# Fitting a minibinder to a Janthinobacterium DUF2158 protein

A cysteine lies among the hydrophobic side chains of one strand-rich face of the target, a DUF2158 domain-containing protein from Janthinobacterium. Nothing was tested at the bench: all structures and binding effects here were computed.

Target sequence: MKQFHEGDIVRVKCGGPAMTVLCIDGDYFPEEENRTAVFCVYEKDQFLFEQAYPECALDIVRYEDA

Starting 90-residue binder: SIEQLAQQIQQQLQQQLEEIVEEAEENGGRLNEPTRQVRAQGRTFTLDVNFAQVKAKSPAEARRKRRRRQRGLIRVIVRLILERLAEQQQ

A model of the two together, with the target as the first chain:
Amino acid sequence: MKQFHEGDIVRVKCGGPAMTVLCIDGDYFPEEENRTAVFCVYEKDQFLFEQAYPECALDIVRYEDA
Amino acid sequence: SIEQLAQQIQQQLQQQLEEIVEEAEENGGRLNEPTRQVRAQGRTFTLDVNFAQVKAKSPAEARRKRRRRQRGLIRVIVRLILERLAEQQQ
Repeated sequence: MKQFHEGDIVRVKCGGPAMTVLCIDGDYFPEEENRTAVFCVYEKDQFLFEQAYPECALDIVRYEDA
Repeated sequence: SIEQLAQQIQQQLQQQLEEIVEEAEENGGRLNEPTRQVRAQGRTFTLDVNFAQVKAKSPAEARRKRRRRQRGLIRVIVRLILERLAEQQQ
């Protein structure tokens, strides 16, 4: 089961802005088995920045329980 | 209704993003300019999004991956616009 889904709010574990998951691509890193790319975007001043991250680099921002 | 407004925004963005994605497909995934602009609801968004960076075994697979990104991006921009409009209610 994938731990991230399109629309999830995530952040890079080492720091950075909150981002939205655009899509997930299991084939992006063909040299490394079972490496899934999570394409993320964030907005600043109406500028949208996109970056792909491996799943292991991201944390979910939403809380699992209140 | 909010649902009707979201559909309007989606249609506006879909047409503009389709042109950008088609350009990338014609150039082997490359765009001549580093950024593109899209407009909806009187707002302009500048995109630094790499539609060209897909790894695929066939052109059909590459198109599917670019289309998935396109849909995700539309969802984000629709959400941003609706959030900004909701803020204006205050």

That cysteine, Cys23, shared the target's site with Leu22, Phe39, Val41 and Leu48, and with the acidic Glu6, Asp25, Asp27, Glu43 and Glu50. The starting binder paired its second strand with the target's Gln46 and Leu48, ran a loop past Glu50 and Tyr28, and laid its second helix across the face. Each candidate was built on the best design so far and compared with it.

## N50Y/Q53P/K55P/G72M

N50Y/Q53P/K55P/G72M was annotated as strongly affinity-reducing in the prediction. The binder's Asn50 had made a backbone hydrogen bond to the target's Glu50, and its Gln53 had rested against Tyr28. No reliable complex emerged afterwards. The prolines may have distorted the loop, or methionine may have crowded the helix near the target's Leu22.

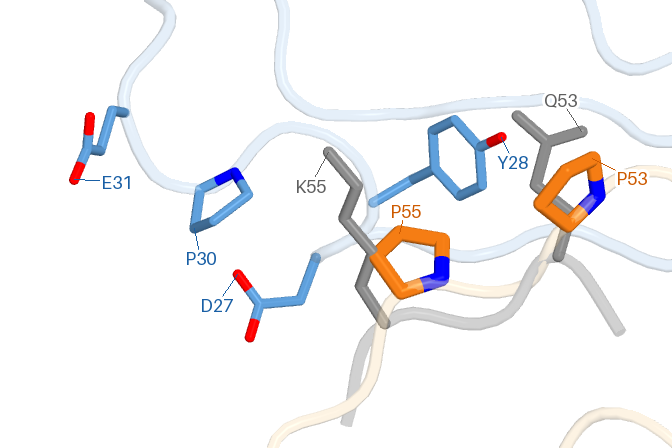
K55P and Q53P near target Asp27 and Tyr28, with old side chains gray, new ones orange and target residues blue. Here and below, any dashes link polar atoms that lie close in one sampled model; the description keeps to bonds found in a majority of the models.

## D48P/Q53R/K55P

With D48P/Q53R/K55P swapped in, predicted binding stayed about level. Proline has no amide hydrogen, and the binder's Pro48 lost the backbone hydrogen bond to the target's Leu48, although it packed against that residue. The binder's Arg53 let go of target Tyr28 while Pro55 settled against it, so gains and losses may have cancelled. The starting design stayed.

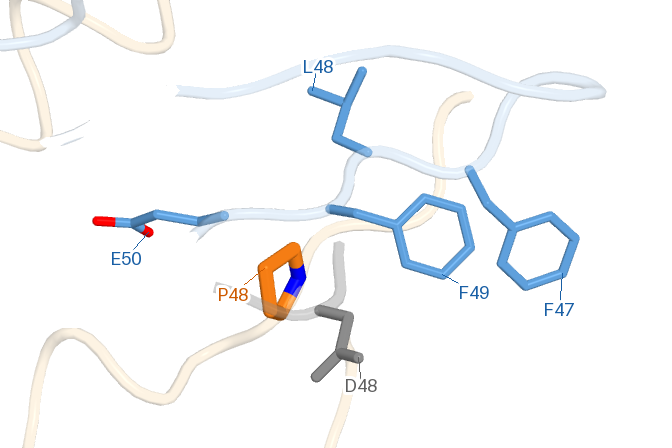
D48P beside target Phe47 and Leu48.

## R69Y/L80N/R84M

The computed outcome of R69Y/L80N/R84M was a loss of binding. On the binder's helix, Tyr69 lay against the target's Cys23 and Phe39 but gave up arginine's salt bridge to Glu50. Farther along, Asn80 only grazed the target's Glu43, and uncharged Met84 could not pair with it. Losing hold of Glu43 was one plausible cost.

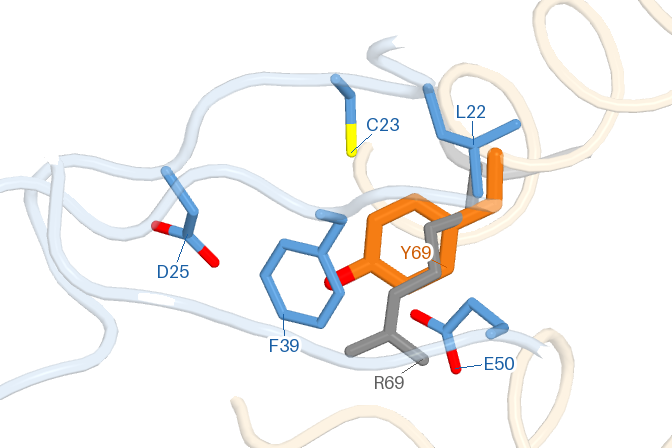
R69Y near target Cys23, Phe39 and Glu50.

## F45I/Q53M/R69G

The F45I/Q53M/R69G mutant was expected to bind far less avidly than the best design so far, and its placement was uncertain. The binder's Phe45 had leaned on the target's Gln46, and its Arg69 on Phe39 and Glu50. Glycine offered no side chain to cover Phe39 and tends to destabilize helices, though any of the substitutions could have contributed.

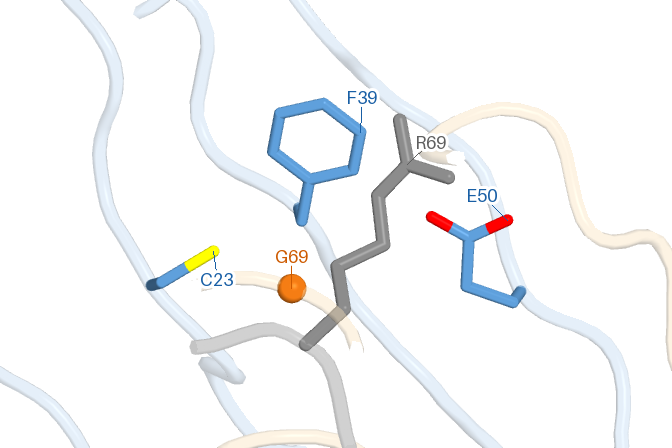
R69G near target Phe39 and Glu50.

## N50Q/R69A/R84K

N50Q/R69A/R84K severely compromised predicted affinity. The original binder residues had made polar links to the target's Glu50 and Glu43, and the candidate had no dependable docked structure. Glutamine and lysine kept similar chemistry with different reach, whereas alanine removed both charge and bulk, perhaps leaving the target's Phe39 exposed.

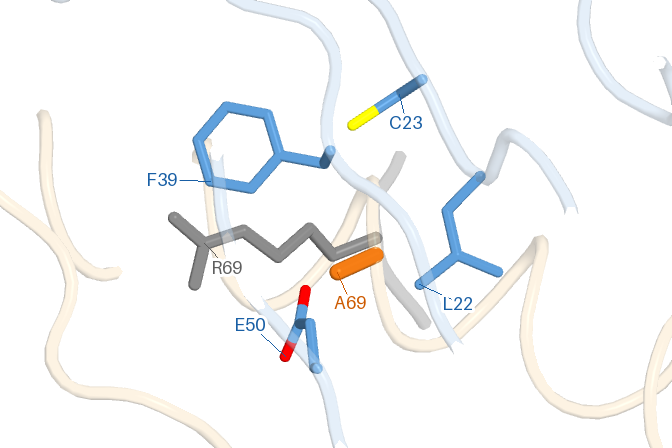
R69A near target Phe39 and Glu50.

## D48P/Q53P/A56G/L73R

For D48P/Q53P/A56G/L73R, the computed annotation was affinity-reducing. The binder's Arg73 stayed against the target's Leu22 and added a salt bridge to Glu50. However, Pro48 lost the backbone bond to target Leu48, Pro53 scarcely reached Tyr28, and Arg68 left Cys23. The new charge pair apparently could not offset the looser fit.

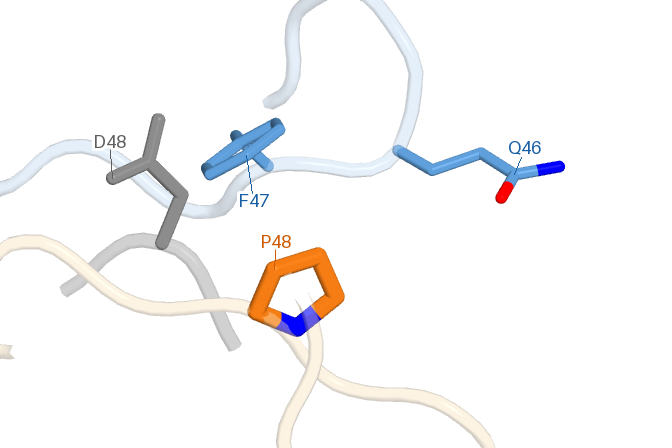
D48P near target Gln46 and Phe47, with the old binder laid onto the new pose.

## F45M/N50L/K55E

Swapping in F45M/N50L/K55E gave a weaker binder in the model. Met45, on the binder's strand, traded the target's Gln46 for Glu43 and Leu48. In the loop, Leu50 lost the hydrogen bond to the target's Glu50, and Glu55 made no lasting contact. A negative charge near the target's Asp27 may also have been unwelcome.

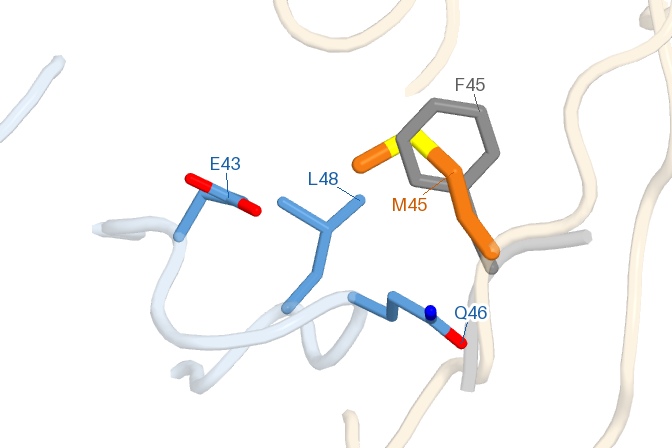
F45M among target Glu43, Gln46 and Leu48.

## R68N/R69V/I77L

The predicted outcome of R68N/R69V/I77L was a gain in binding. Along the binder's helix, Asn68 still touched the target's Cys23, Val69 still covered Phe39, and Leu77 still met Leu48. The salt bridge to the target's Glu50 disappeared, so it was evidently dispensable here. Compact side chains may have seated the helix better, although the contacts alone did not explain the gain. All three substitutions were carried forward.

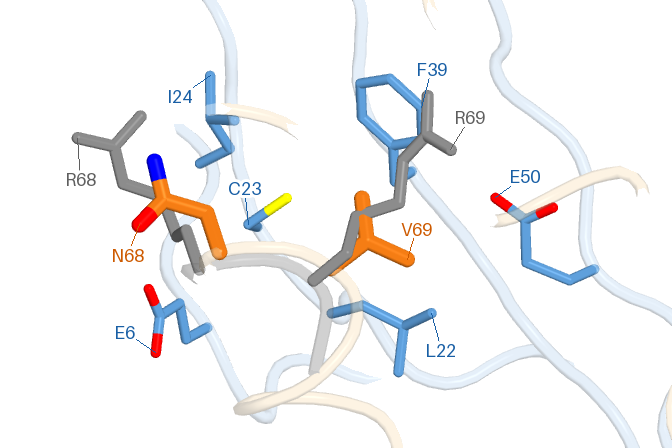
R69V and R68N near target Cys23, Phe39 and Glu50.

## Q14E/R43F/D48E/V76W

The Q14E/R43F/D48E/V76W mutant was predicted to bind more avidly than the best design so far. The binder's Val76 had touched only the target's Thr20 and Val41. Trp76 spread across Thr20, Leu22, Val41, Tyr42, Glu43 and Leu48 and hydrogen-bonded to Thr20, a good match for an indole, with its broad face and polar NH.

The binder's Glu14 and Phe43 made no lasting contact, and Glu48 lost the backbone bond to the target's Leu48. Tryptophan was thus the likeliest contributor, though it was never tested alone. All four substitutions were kept.

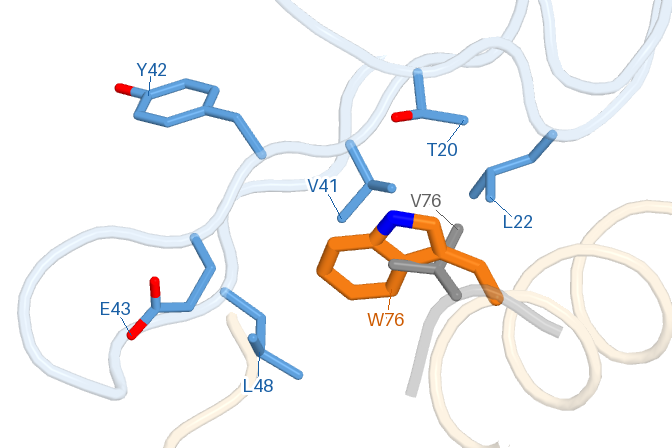
V76W over target Thr20, Leu22, Val41 and Leu48.

## Q8E/V49P

Q8E/V49P boosted computed affinity. Position 8, in the binder's first helix, stayed clear of the target, and Pro49 merely brushed the target's Glu50, as valine had. The binder's Leu47 even eased away from target Leu48. Contacts did not account for the gain, though proline may have stiffened the loop in a useful shape. This candidate became the best design so far.

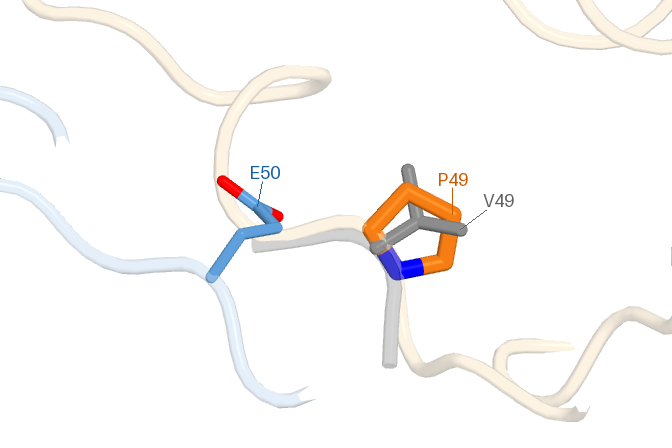
V49P beside target Glu50.

## F45I/F51L/L80V

The modelled annotation for F45I/F51L/L80V was strongly affinity-reducing. By now the binder's Phe45 spanned the target's Glu43, Gln46 and Leu48; isoleucine reached only Leu48. Leu51 lost phenylalanine's packing and backbone bond to target Glu50, and Val80 hardly reached Glu43. The binder's Asn50 and Lys55 also lost hydrogen bonds. Some strand pairing returned, but the smaller side chains seemingly left the loop poorly supported.

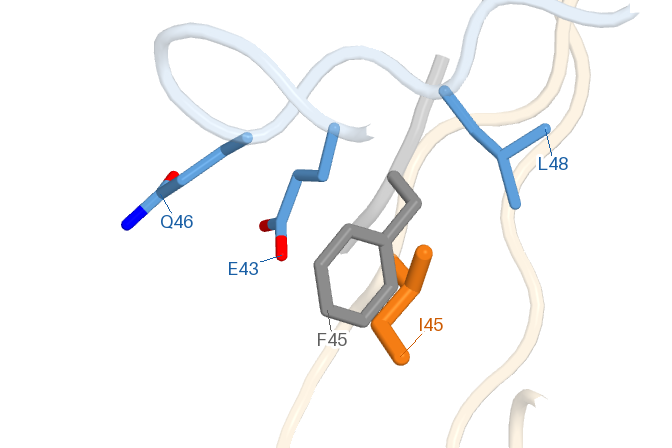
F45I near target Glu43, Gln46 and Leu48.

## F45I/V69A

With F45I/V69A swapped in, the binder ended up far weaker by prediction, without a trustworthy bound arrangement. Its Phe45 had covered the target's Glu43, Gln46 and Leu48, and its Val69 had covered Cys23 and Phe39. Both substitutions removed nonpolar surface, probably loosening the strand and helix together.

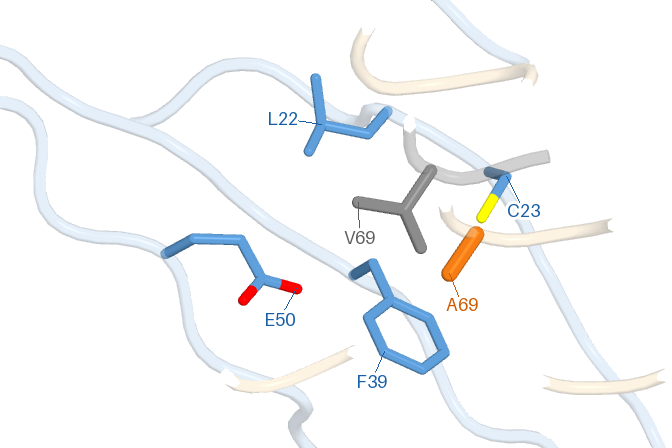
V69A near target Cys23 and Phe39.

## F45I/K65E/N68V

The expected outcome of F45I/K65E/N68V was a large loss of binding, and the model found no convincing complex. The binder's Lys65 had lain against the target's Tyr28 and formed a salt bridge with Asp25, which glutamate would likely repel. The loss of the Phe45 ring and the change at Asn68, opposite the target's Cys23, prevented assigning the result to charge alone.

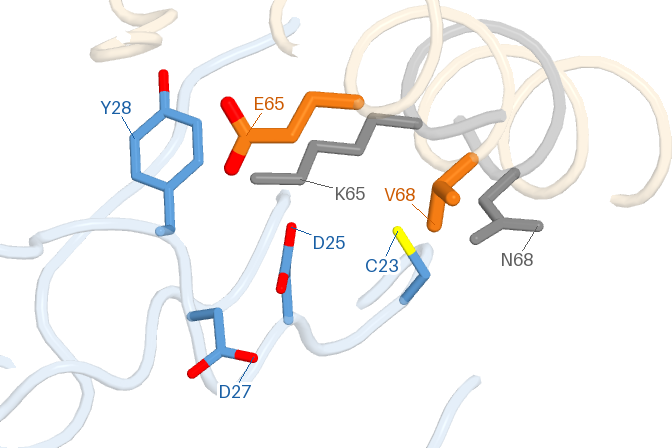
K65E and N68V near target Cys23, Asp25 and Tyr28.

## E23Q/K65R/G72R/W76V

The E23Q/K65R/G72R/W76V mutant was modelled as binding much less avidly than the best design so far, and could not be placed with confidence. Valine removed the broad tryptophan footprint, while arginine added bulk where the binder's Gly72 had passed close to the target's Leu22. Since earlier designs had docked with Val76, its return was probably not the whole explanation.

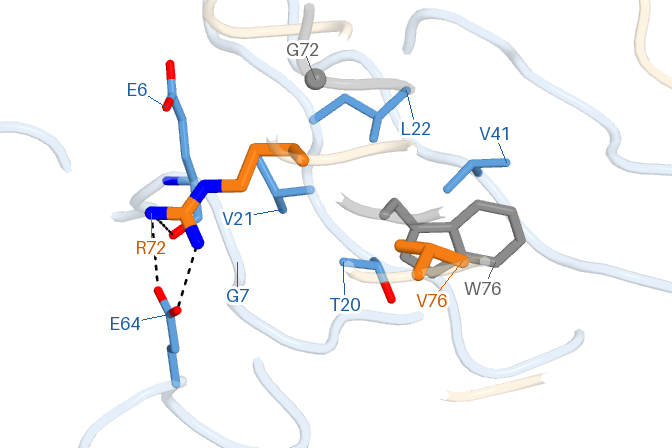
W76V and G72R near target Thr20, Leu22 and Val41.

## L47I/F51M/K65R/L80F

L47I/F51M/K65R/L80F sharply compromised predicted affinity. The binder's Arg65 kept the salt bridge to the target's Asp25 and also reached Asp27 and Phe39, while Ile47 packed against Leu48 and Phe80 against Glu43. Yet Met51 only skimmed the target's Glu50, and both it and Asn50 lost their hydrogen bonds there. As with F51L, replacing the ring coincided with the loop releasing Glu50, which suggested a supporting role for Phe51.

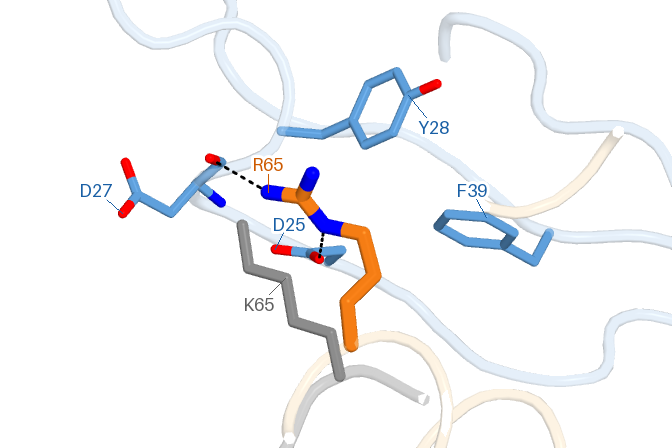
K65R near target Asp25, Asp27, Tyr28 and Phe39.

## N50H/K55D/W76H/R79L

N50H/K55D/W76H/R79L was annotated as strongly affinity-reducing by the model. The binder's His76 retained the hydrogen bond to the target's Thr20 but packed only on Val41, suggesting that tryptophan's breadth mattered beyond that bond. His50 preserved only part of the bonding to target Glu50, Asp55 lost the backbone bond to Tyr28, and Val54 left Phe39. Binder position 79 had no lasting contact before or after.

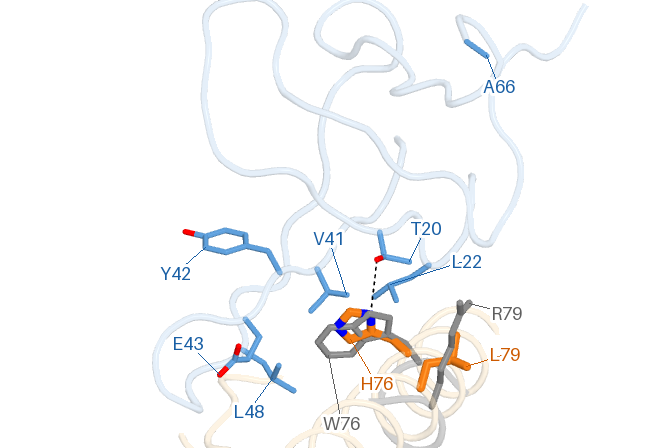
W76H and R79L near target Thr20, Leu22 and Val41.

## What the target wants from a binder

The best design overall combined R68N/R69V/I77L, Q14E/R43F/D48E/V76W and Q8E/V49P. It had a confidently modelled interface and was predicted to bind far better than the starting design.

Final sequence: SIEQLAQEIQQQLEQQLEEIVEEAEENGGRLNEPTRQVRAQGFTFTLEPNFAQVKAKSPAEARRKRRNVQRGLIRWLVRLILERLAEQQQ

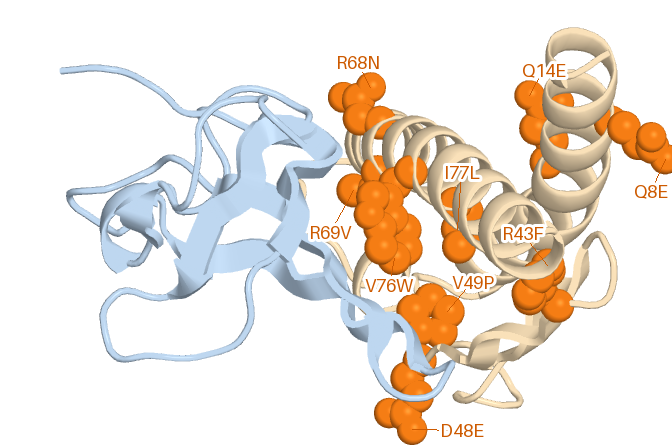
The final complex, with the target pale blue, the binder pale orange and side chains that differ from the start as orange spheres.

Because substitutions came in groups, preferences at single positions remained inferences. On the binder's helix, the predictions favored a broad aromatic, Trp76, over the target's Thr20, Leu22, Val41 and Leu48, with Leu73 and Leu77 alongside. They favored compact Asn68 and Val69 against the target's Cys23 and Phe39, and leucine at binder position 80 against Glu43. Positive side chains met the acidic rim: the binder's Lys65 paired with Asp25, Arg71 and Arg75 with Glu6, and Arg84 with Glu43.

In the binder's strand and loop, the predictions favored keeping Phe45 as aromatic cover and Thr46 in backbone pairing with the target's Gln46 and Leu48. They also favored Asn50 and Phe51 holding the target's Glu50, with Lys55 against Tyr28.

The predictions argued against shrinking the binder's Phe45, Phe51 or Trp76, replacing Asn50, or cutting position 69 down to alanine or glycine. They also disfavored bulk at binder position 72 and acidic side chains at 55 or 65. Extra salt bridges did not rescue candidates whose strand or loop had lost its hold.